# An antibody Fv against a HicA family toxin

Target, a type II toxin-antitoxin system HicA family toxin from Bacillota: MRSYTIQKVIEILEKKGFSIEEPENNGVLHCIAPSYKEIKIKTDGVTHYFKVLTKYTTHFEKALEWAGVENLEDVA

Starting Fv: VH: EVQLEESGPELVKPGASVKISCKASGYTRKYPVTNWLRQKPGQGLEWIGWVNRKTRQLNEKFKDKATLTADTSSSIVYMHLSSLTSDDNAVYFCTRLAPKEIKIYWGEGTLLTVSS VL: DILMTQTPLSLPVSLGDQASISCRSSQSLLDSNGDNLLEWYLQKPGQSPTLLIYKASNRASGVPDRFSGSGSGTDFTLKISRVEAEDLGVYYCFQNYGSNRTFGAGTKLEVK

Folding the sequences together gives this model.
Amino acid sequence: MRSYTIQKVIEILEKKGFSIEEPENNGVLHCIAPSYKEIKIKTDGVTHYFKVLTKYTTHFEKALEWAGVENLEDVA
Amino acid sequence: EVQLEESGPELVKPGASVKISCKASGYTRKYPVTNWLRQKPGQGLEWIGWVNRKTRQLNEKFKDKATLTADTSSSIVYMHLSSLTSDDNAVYFCTRLAPKEIKIYWGEGTLLTVSS
Amino acid sequence: DILMTQTPLSLPVSLGDQASISCRSSQSLLDSNGDNLLEWYLQKPGQSPTLLIYKASNRASGVPDRFSGSGSGTDFTLKISRVEAEDLGVYYCFQNYGSNRTFGAGTKLEVK
Repeated sequence: MRSYTIQKVIEILEKKGFSIEEPENNGVLHCIAPSYKEIKIKTDGVTHYFKVLTKYTTHFEKALEWAGVENLEDVA
Repeated sequence: EVQLEESGPELVKPGASVKISCKASGYTRKYPVTNWLRQKPGQGLEWIGWVNRKTRQLNEKFKDKATLTADTSSSIVYMHLSSLTSDDNAVYFCTRLAPKEIKIYWGEGTLLTVSS
Repeated sequence: DILMTQTPLSLPVSLGDQASISCRSSQSLLDSNGDNLLEWYLQKPGQSPTLLIYKASNRASGVPDRFSGSGSGTDFTLKISRVEAEDLGVYYCFQNYGSNRTFGAGTKLEVK
């Protein structure tokens, strides 16, 4: 199981071209790729919940897979 | 609400270079992606590329023409165009996608005129 | 590059008519998630373009429901169920599937 800080999650999404905003400064991040693939993140700073379409996970790599984004090993 | 201010019109001679800026005002979002496009007189749209604070993707057609950079501390993005010819006459637009509402904000456009 | 072919190039209409614009791509725009990476834009006279449709059929924020997008793979259609004066302008399709993103040549929607 891999654990990511929210800062690392943001950095990875930026490298993949996502536009990211946290409009209410409340731990809810809206992320969208150039292809309009969406990931919504809810975080308390320790646990991150990723929503892709109608599915939820706490695993960032699974969220990337569901969104059709290549995983970290393919990018590195 | 995001407002994009582009630098003003440019009139230059062939062979010159220009640097066009795109500054966000009212921007409170943390991690934007800025696209650049152009529209030649009486013609359609061309995608030039996009840039954020970590990386960029450039249309291969523009790899020797355009350089995209971002200043992460001031929400300003730049496009440098080199070796200008009359083929580069166009209005140049910057855009940003708002992730929550799926809305695209457009700059007013920068008119570039390359004269002999 | 993926070639985007729009038809017609000019579409004269009477206000209140239905309008239909076609866009064909030289390659499939369907990705591994089942998304069609095709967008529609409207550029009204003297204005910057605005996004109408993304992923072939999703309306962008604030776009009236008289605009609908359909199609898959290489063949896409934008329909306007009742054309209003504010809908006049040039419509562009746009693909973001390839590494070099490309627009169609545009379709001018104008009054007969």

The site spanned a target helix carrying Ile10, Glu11, Glu14 and Lys15, strands and loops from Gly17 to Lys37, and a patch around Trp66. VH covered the helix and strands, while VL gathered around target Tyr36 and Lys37. Numbering is sequential along each chain, and binder residues are marked VH or VL.

All structures and outcomes were computed, and none was measured in a laboratory.

## Round 1: VH Val33Pro

VH Val33Pro was predicted to weaken binding severely. The CDR-H1 valine had rested against target Ser19, and the mutant could not be placed reliably. Proline lacks a backbone NH and may have distorted the loop. The parent sequence was kept.

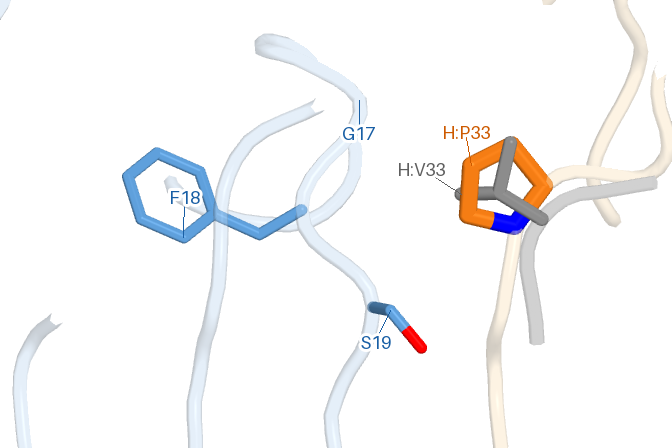
VH Val33Pro near target Gly17, Phe18 and Ser19, with the old side chain gray, the new one orange and target residues blue. Each close-up shows one of several predicted models, with close polar atoms joined by dashes; a bond that most other predictions lack is treated as absent in the text.

## Round 2: VH Lys54Leu

With VH Lys54Leu, computed binding went up. The CDR-H2 lysine had touched target Glu14 without forming a salt bridge, whereas leucine reached both Glu11 and Glu14. A nonpolar group probably suited the carbon stems of these glutamates. This became the parent sequence.

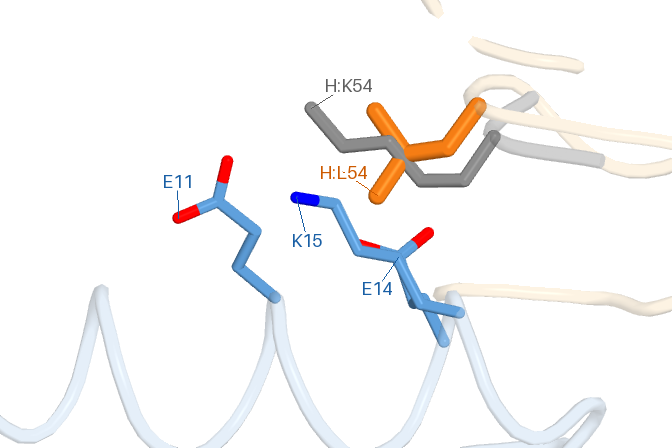
VH Lys54Leu beside target Glu11, Glu14 and Lys15.

## Round 3: VH Tyr31Arg

VH Tyr31Arg was expected to reduce affinity and was dropped. Arginine kept this CDR-H1 position's contacts with target Ile10, Glu14 and Ile20, including the backbone hydrogen bond to Ile20, and added salt bridges to Glu14 and Glu22. However, VH Lys100 lost its bridge to target Glu24. A charged, flexible chain may also cover the isoleucines less well than tyrosine.

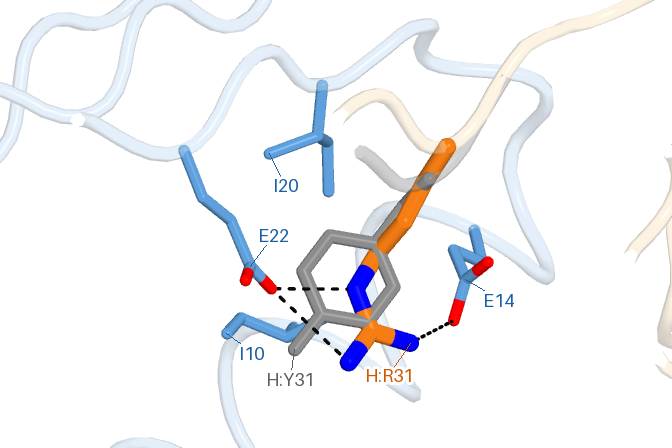
VH Tyr31Arg with target Ile10, Glu14, Ile20 and Glu22.

## Round 4: VH Arg53Glu + VL Asn33Asp

Under VH Arg53Glu + VL Asn33Asp, computed binding fell sharply. In the parent, VH Arg53 formed a salt bridge with target Glu14 and VL Asn33 lay against target Lys37. No dependable complex emerged for the discarded pair. Repulsion from Glu14 was plausible, but this round could not separate the mutations.

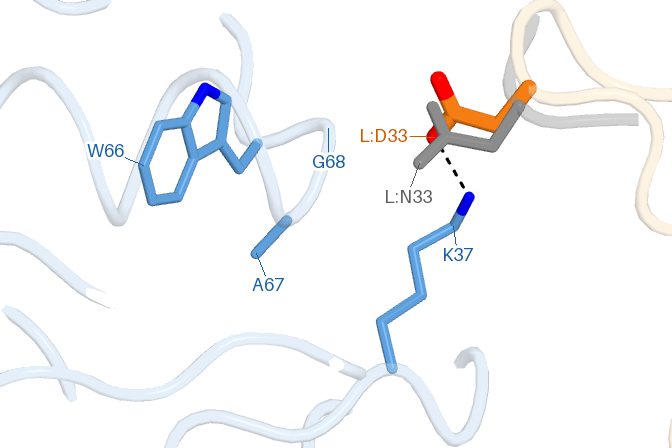
VL Asn33Asp near target Lys37, Trp66, Ala67 and Gly68.

## Round 5: VH Pro32Ala + VH Leu97Gln

VH Pro32Ala + VH Leu97Gln was predicted to weaken binding greatly and was set aside. VH position 32 only grazed target Ser19 either way. In CDR-H3, glutamine retained leucine's contact with target Tyr36 but exchanged Ile32 for a hydrogen bond to the Ala33 backbone. Polar links from VH Lys100 to target Glu21 and Glu24, and from VL Glu39 to target Tyr36, disappeared. Lost hydrophobic contact may have mattered, as may a loosened CDR-H1.

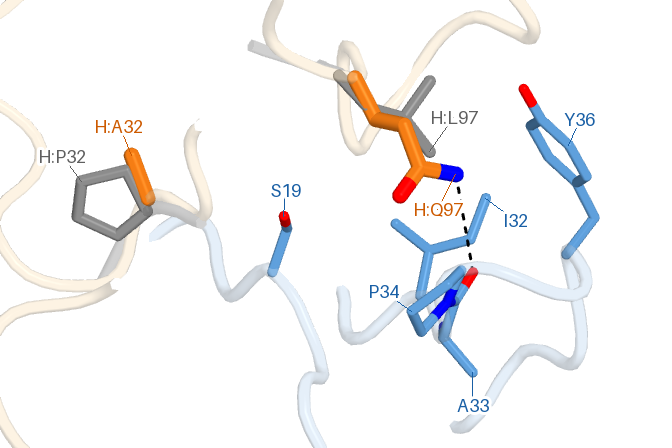
VH Pro32Ala + VH Leu97Gln with target Ser19, Ile32, Ala33, Pro34 and Tyr36.

## Round 6: VH Leu54Ile

VH Leu54Ile left computed binding about level. Isoleucine covered target Glu11 and Glu14 and also touched Lys15, suggesting that nonpolar character mattered more than branching. Leucine stayed.

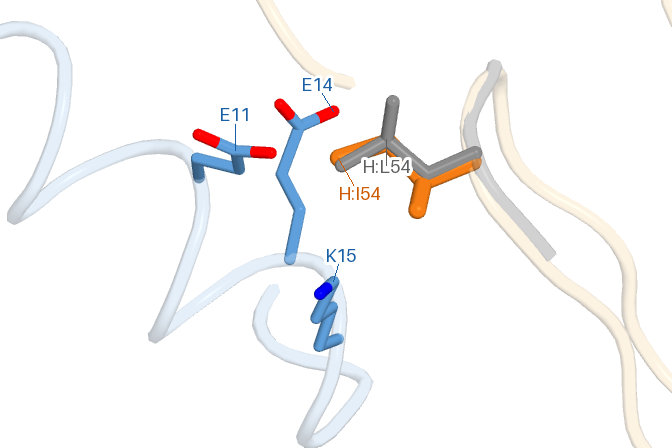
VH Leu54Ile beside target Glu11, Glu14 and Lys15.

## Round 7: VH Tyr31Phe

Computed binding went down with VH Tyr31Phe, so tyrosine remained. Phenylalanine preserved the contacts with target Ile10, Glu14 and Ile20, along with the backbone hydrogen bond. The contacts did not explain the loss, but an aromatic ring alone appeared insufficient.

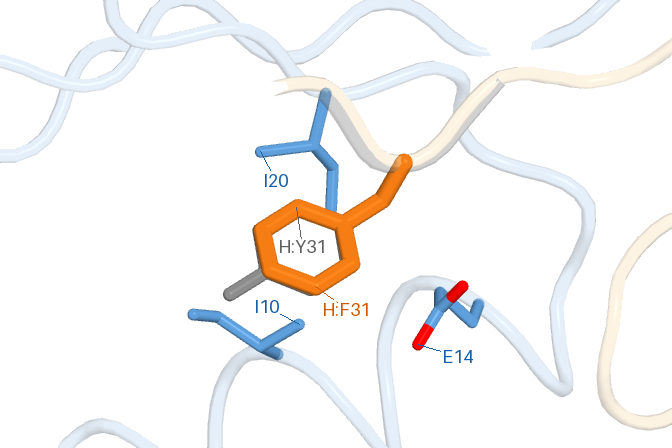
VH Tyr31Phe with target Ile10, Glu14 and Ile20.

## Round 8: VL Asn33Asp

VL Asn33Asp alone made little difference to predicted affinity and was not adopted. In CDR-L1, simple contact with target Lys37 became a salt bridge, perhaps redundant given the one VL Asp31 had made in the starting design. This pointed to VH Arg53Glu as the main liability in round 4.

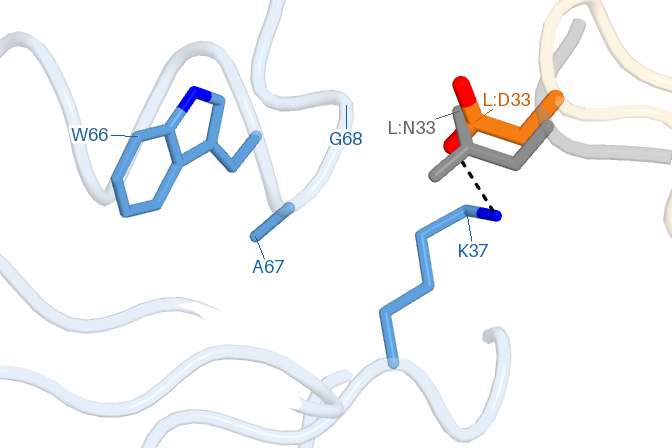
VL Asn33Asp near target Lys37, Trp66, Ala67 and Gly68.

## Round 9: VL Asn33Ile

For VL Asn33Ile, computed binding hardly moved. Isoleucine extended from target Lys37 to Ala67 and Gly68, while VL Glu39 lost its hydrogen bond to target Tyr36. The position seemed tolerant of varied chemistry, and asparagine stayed.

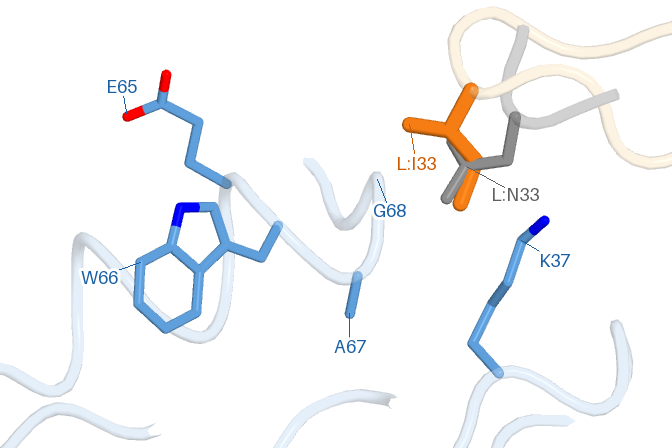
VL Asn33Ile with target Lys37, Glu65, Trp66, Ala67 and Gly68.

## Round 10: VH Arg29Leu + VH Arg53Tyr

VH Arg29Leu + VH Arg53Tyr was expected to reduce affinity and was not retained. VH Arg29 had made a salt bridge to target Glu22 and a hydrogen bond to Asn25; leucine touched Glu21 instead. VH Tyr53 only brushed target Glu14, forfeiting another bridge, and VH Lys100 lost its pairing with target Glu24. Poorer charge matching probably contributed, though neither mutation was isolated.

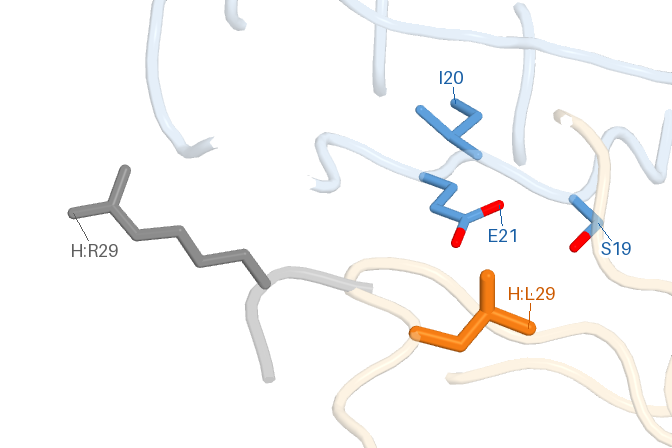
VH Arg29Leu near target Ser19, Ile20 and Glu21, with the old binder overlaid on the new pose.

## Round 11: VH Asn52Leu

VH Asn52Leu sent computed binding far down and was discarded. The CDR-H2 asparagine had hydrogen-bonded to the backbone of target Glu14. Leucine cannot make that bond, which may explain why the mutant's placement was uncertain.

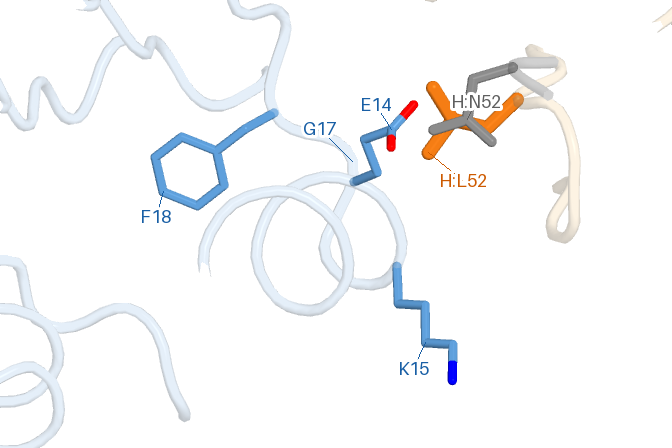
VH Asn52Leu, overlaid on the earlier design's pose, near target Glu14, Lys15, Gly17 and Phe18.

## Round 12: VH Asn52Asp

VH Asn52Asp was predicted to weaken binding drastically, leaving the parent unchanged. Despite its similar shape, aspartate lost the hydrogen bond and scarcely reached target Glu14. Both substitutions here suggested a need for asparagine's amide as a donor to the backbone carbonyl.

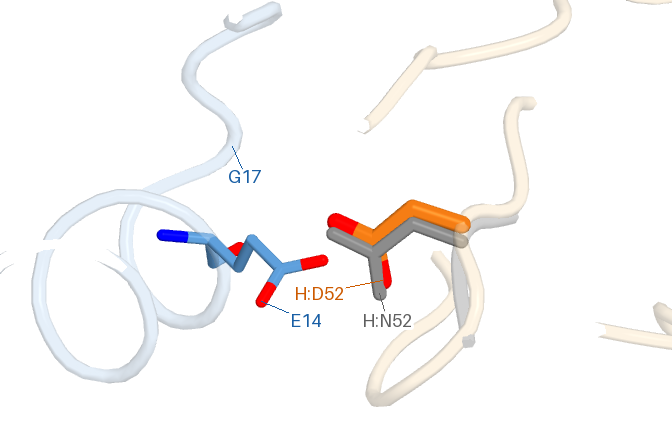
VH Asn52Asp near target Glu14 and Gly17.

## Round 13: VH Leu97Gln + VL Tyr54Ser

VH Leu97Gln + VL Tyr54Ser was expected to reduce affinity steeply and was dropped. Both original residues had pressed against target Tyr36, with the leucine also meeting Ile32. The mutant yielded no trustworthy arrangement. Polar replacements may have opened the enclosure around Tyr36, but VH Leu97Gln was never tested alone.

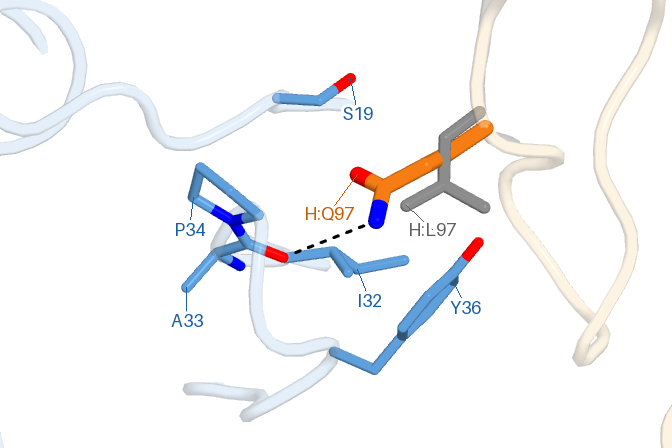
VH Leu97Gln with target Ser19, Ile32, Ala33, Pro34 and Tyr36.

## Round 14: VH Lys30Val + VL Leu38Val

VH Lys30Val + VL Leu38Val was predicted to strengthen binding and became the parent sequence. VH position 30 touched target Glu21 before and after, while VL position 38 had no consistent target contact. VH Arg29 gained packing against target Glu22, and VH Pro99 against target Cys31. The loops may have settled differently, but neither mutation could be credited individually.

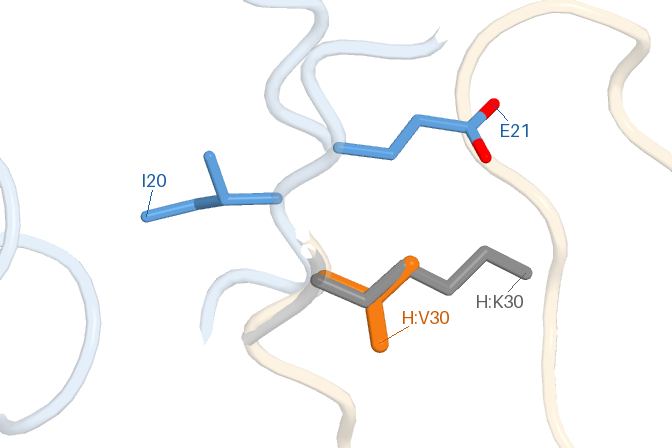
VH Lys30Val beside target Ile20 and Glu21.

## Round 15: VH Tyr31Arg

On the new parent, VH Tyr31Arg lowered computed binding and was not kept. Arginine again bridged to target Glu14 and Glu22, but VH Arg29 lost its links to Glu22 and Asn25. As in round 3, new salt bridges seemed to come at the expense of an existing one.

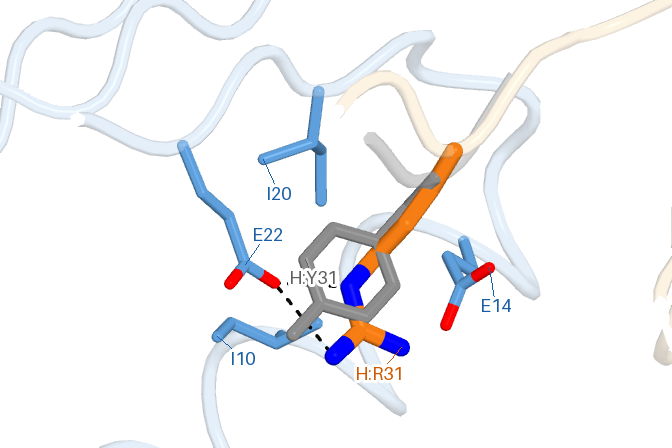
VH Tyr31Arg with target Ile10, Glu14, Ile20 and Glu22.

## Round 16: VH Thr55Asn

VH Thr55Asn left predicted affinity essentially unchanged. The CDR-H2 threonine had skimmed target Glu14 and Lys15; asparagine hydrogen-bonded to the Lys15 backbone, while VH Pro99 lost contact with target Cys31. The new bond brought no evident net benefit, and threonine stayed.

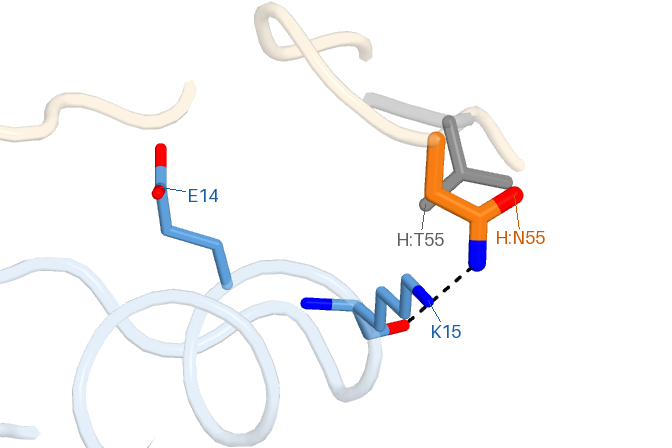
VH Thr55Asn beside target Glu14 and Lys15.

## The resulting design

The best design carried VH Lys30Val + VH Lys54Leu + VL Leu38Val. It had a confidently modelled interface and was expected to bind more strongly than the starting Fv.

Final Fv: VH: EVQLEESGPELVKPGASVKISCKASGYTRVYPVTNWLRQKPGQGLEWIGWVNRLTRQLNEKFKDKATLTADTSSSIVYMHLSSLTSDDNAVYFCTRLAPKEIKIYWGEGTLLTVSS VL: DILMTQTPLSLPVSLGDQASISCRSSQSLLDSNGDNLVEWYLQKPGQSPTLLIYKASNRASGVPDRFSGSGSGTDFTLKISRVEAEDLGVYYCFQNYGSNRTFGAGTKLEVK

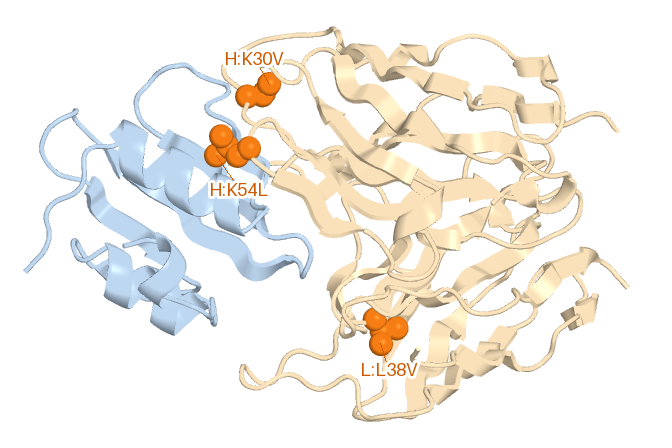
The whole final complex, with the target pale blue, the binder pale orange and side chains differing from the start as orange spheres.

## What the predictions favor

At the target helix, the predictions favored tyrosine at VH 31 over Ile10 and Ile20, an amide donor at VH 52 for the Glu14 backbone, arginine at VH 53 for its carboxylate, and leucine or isoleucine at VH 54.

Along the strands, the best model used VH Pro99 for packing, with VH Arg29 and VH Lys100 pairing with target Glu22 and Glu24. Target Tyr36 was enclosed by residues including hydrophobic VH Leu97 and aromatic VL Tyr54. Support for these came from the structure or from paired mutations only, as it did for the two new valines. VL 33 and VH 55 tolerated the alternatives tried.

The predictions argued against proline at VH 33, replacing VH Tyr31 or VH Asn52, and probably against an acid at VH 53 or glutamine at VH 97. Extra salt bridges and hydrogen bonds did not by themselves raise computed binding.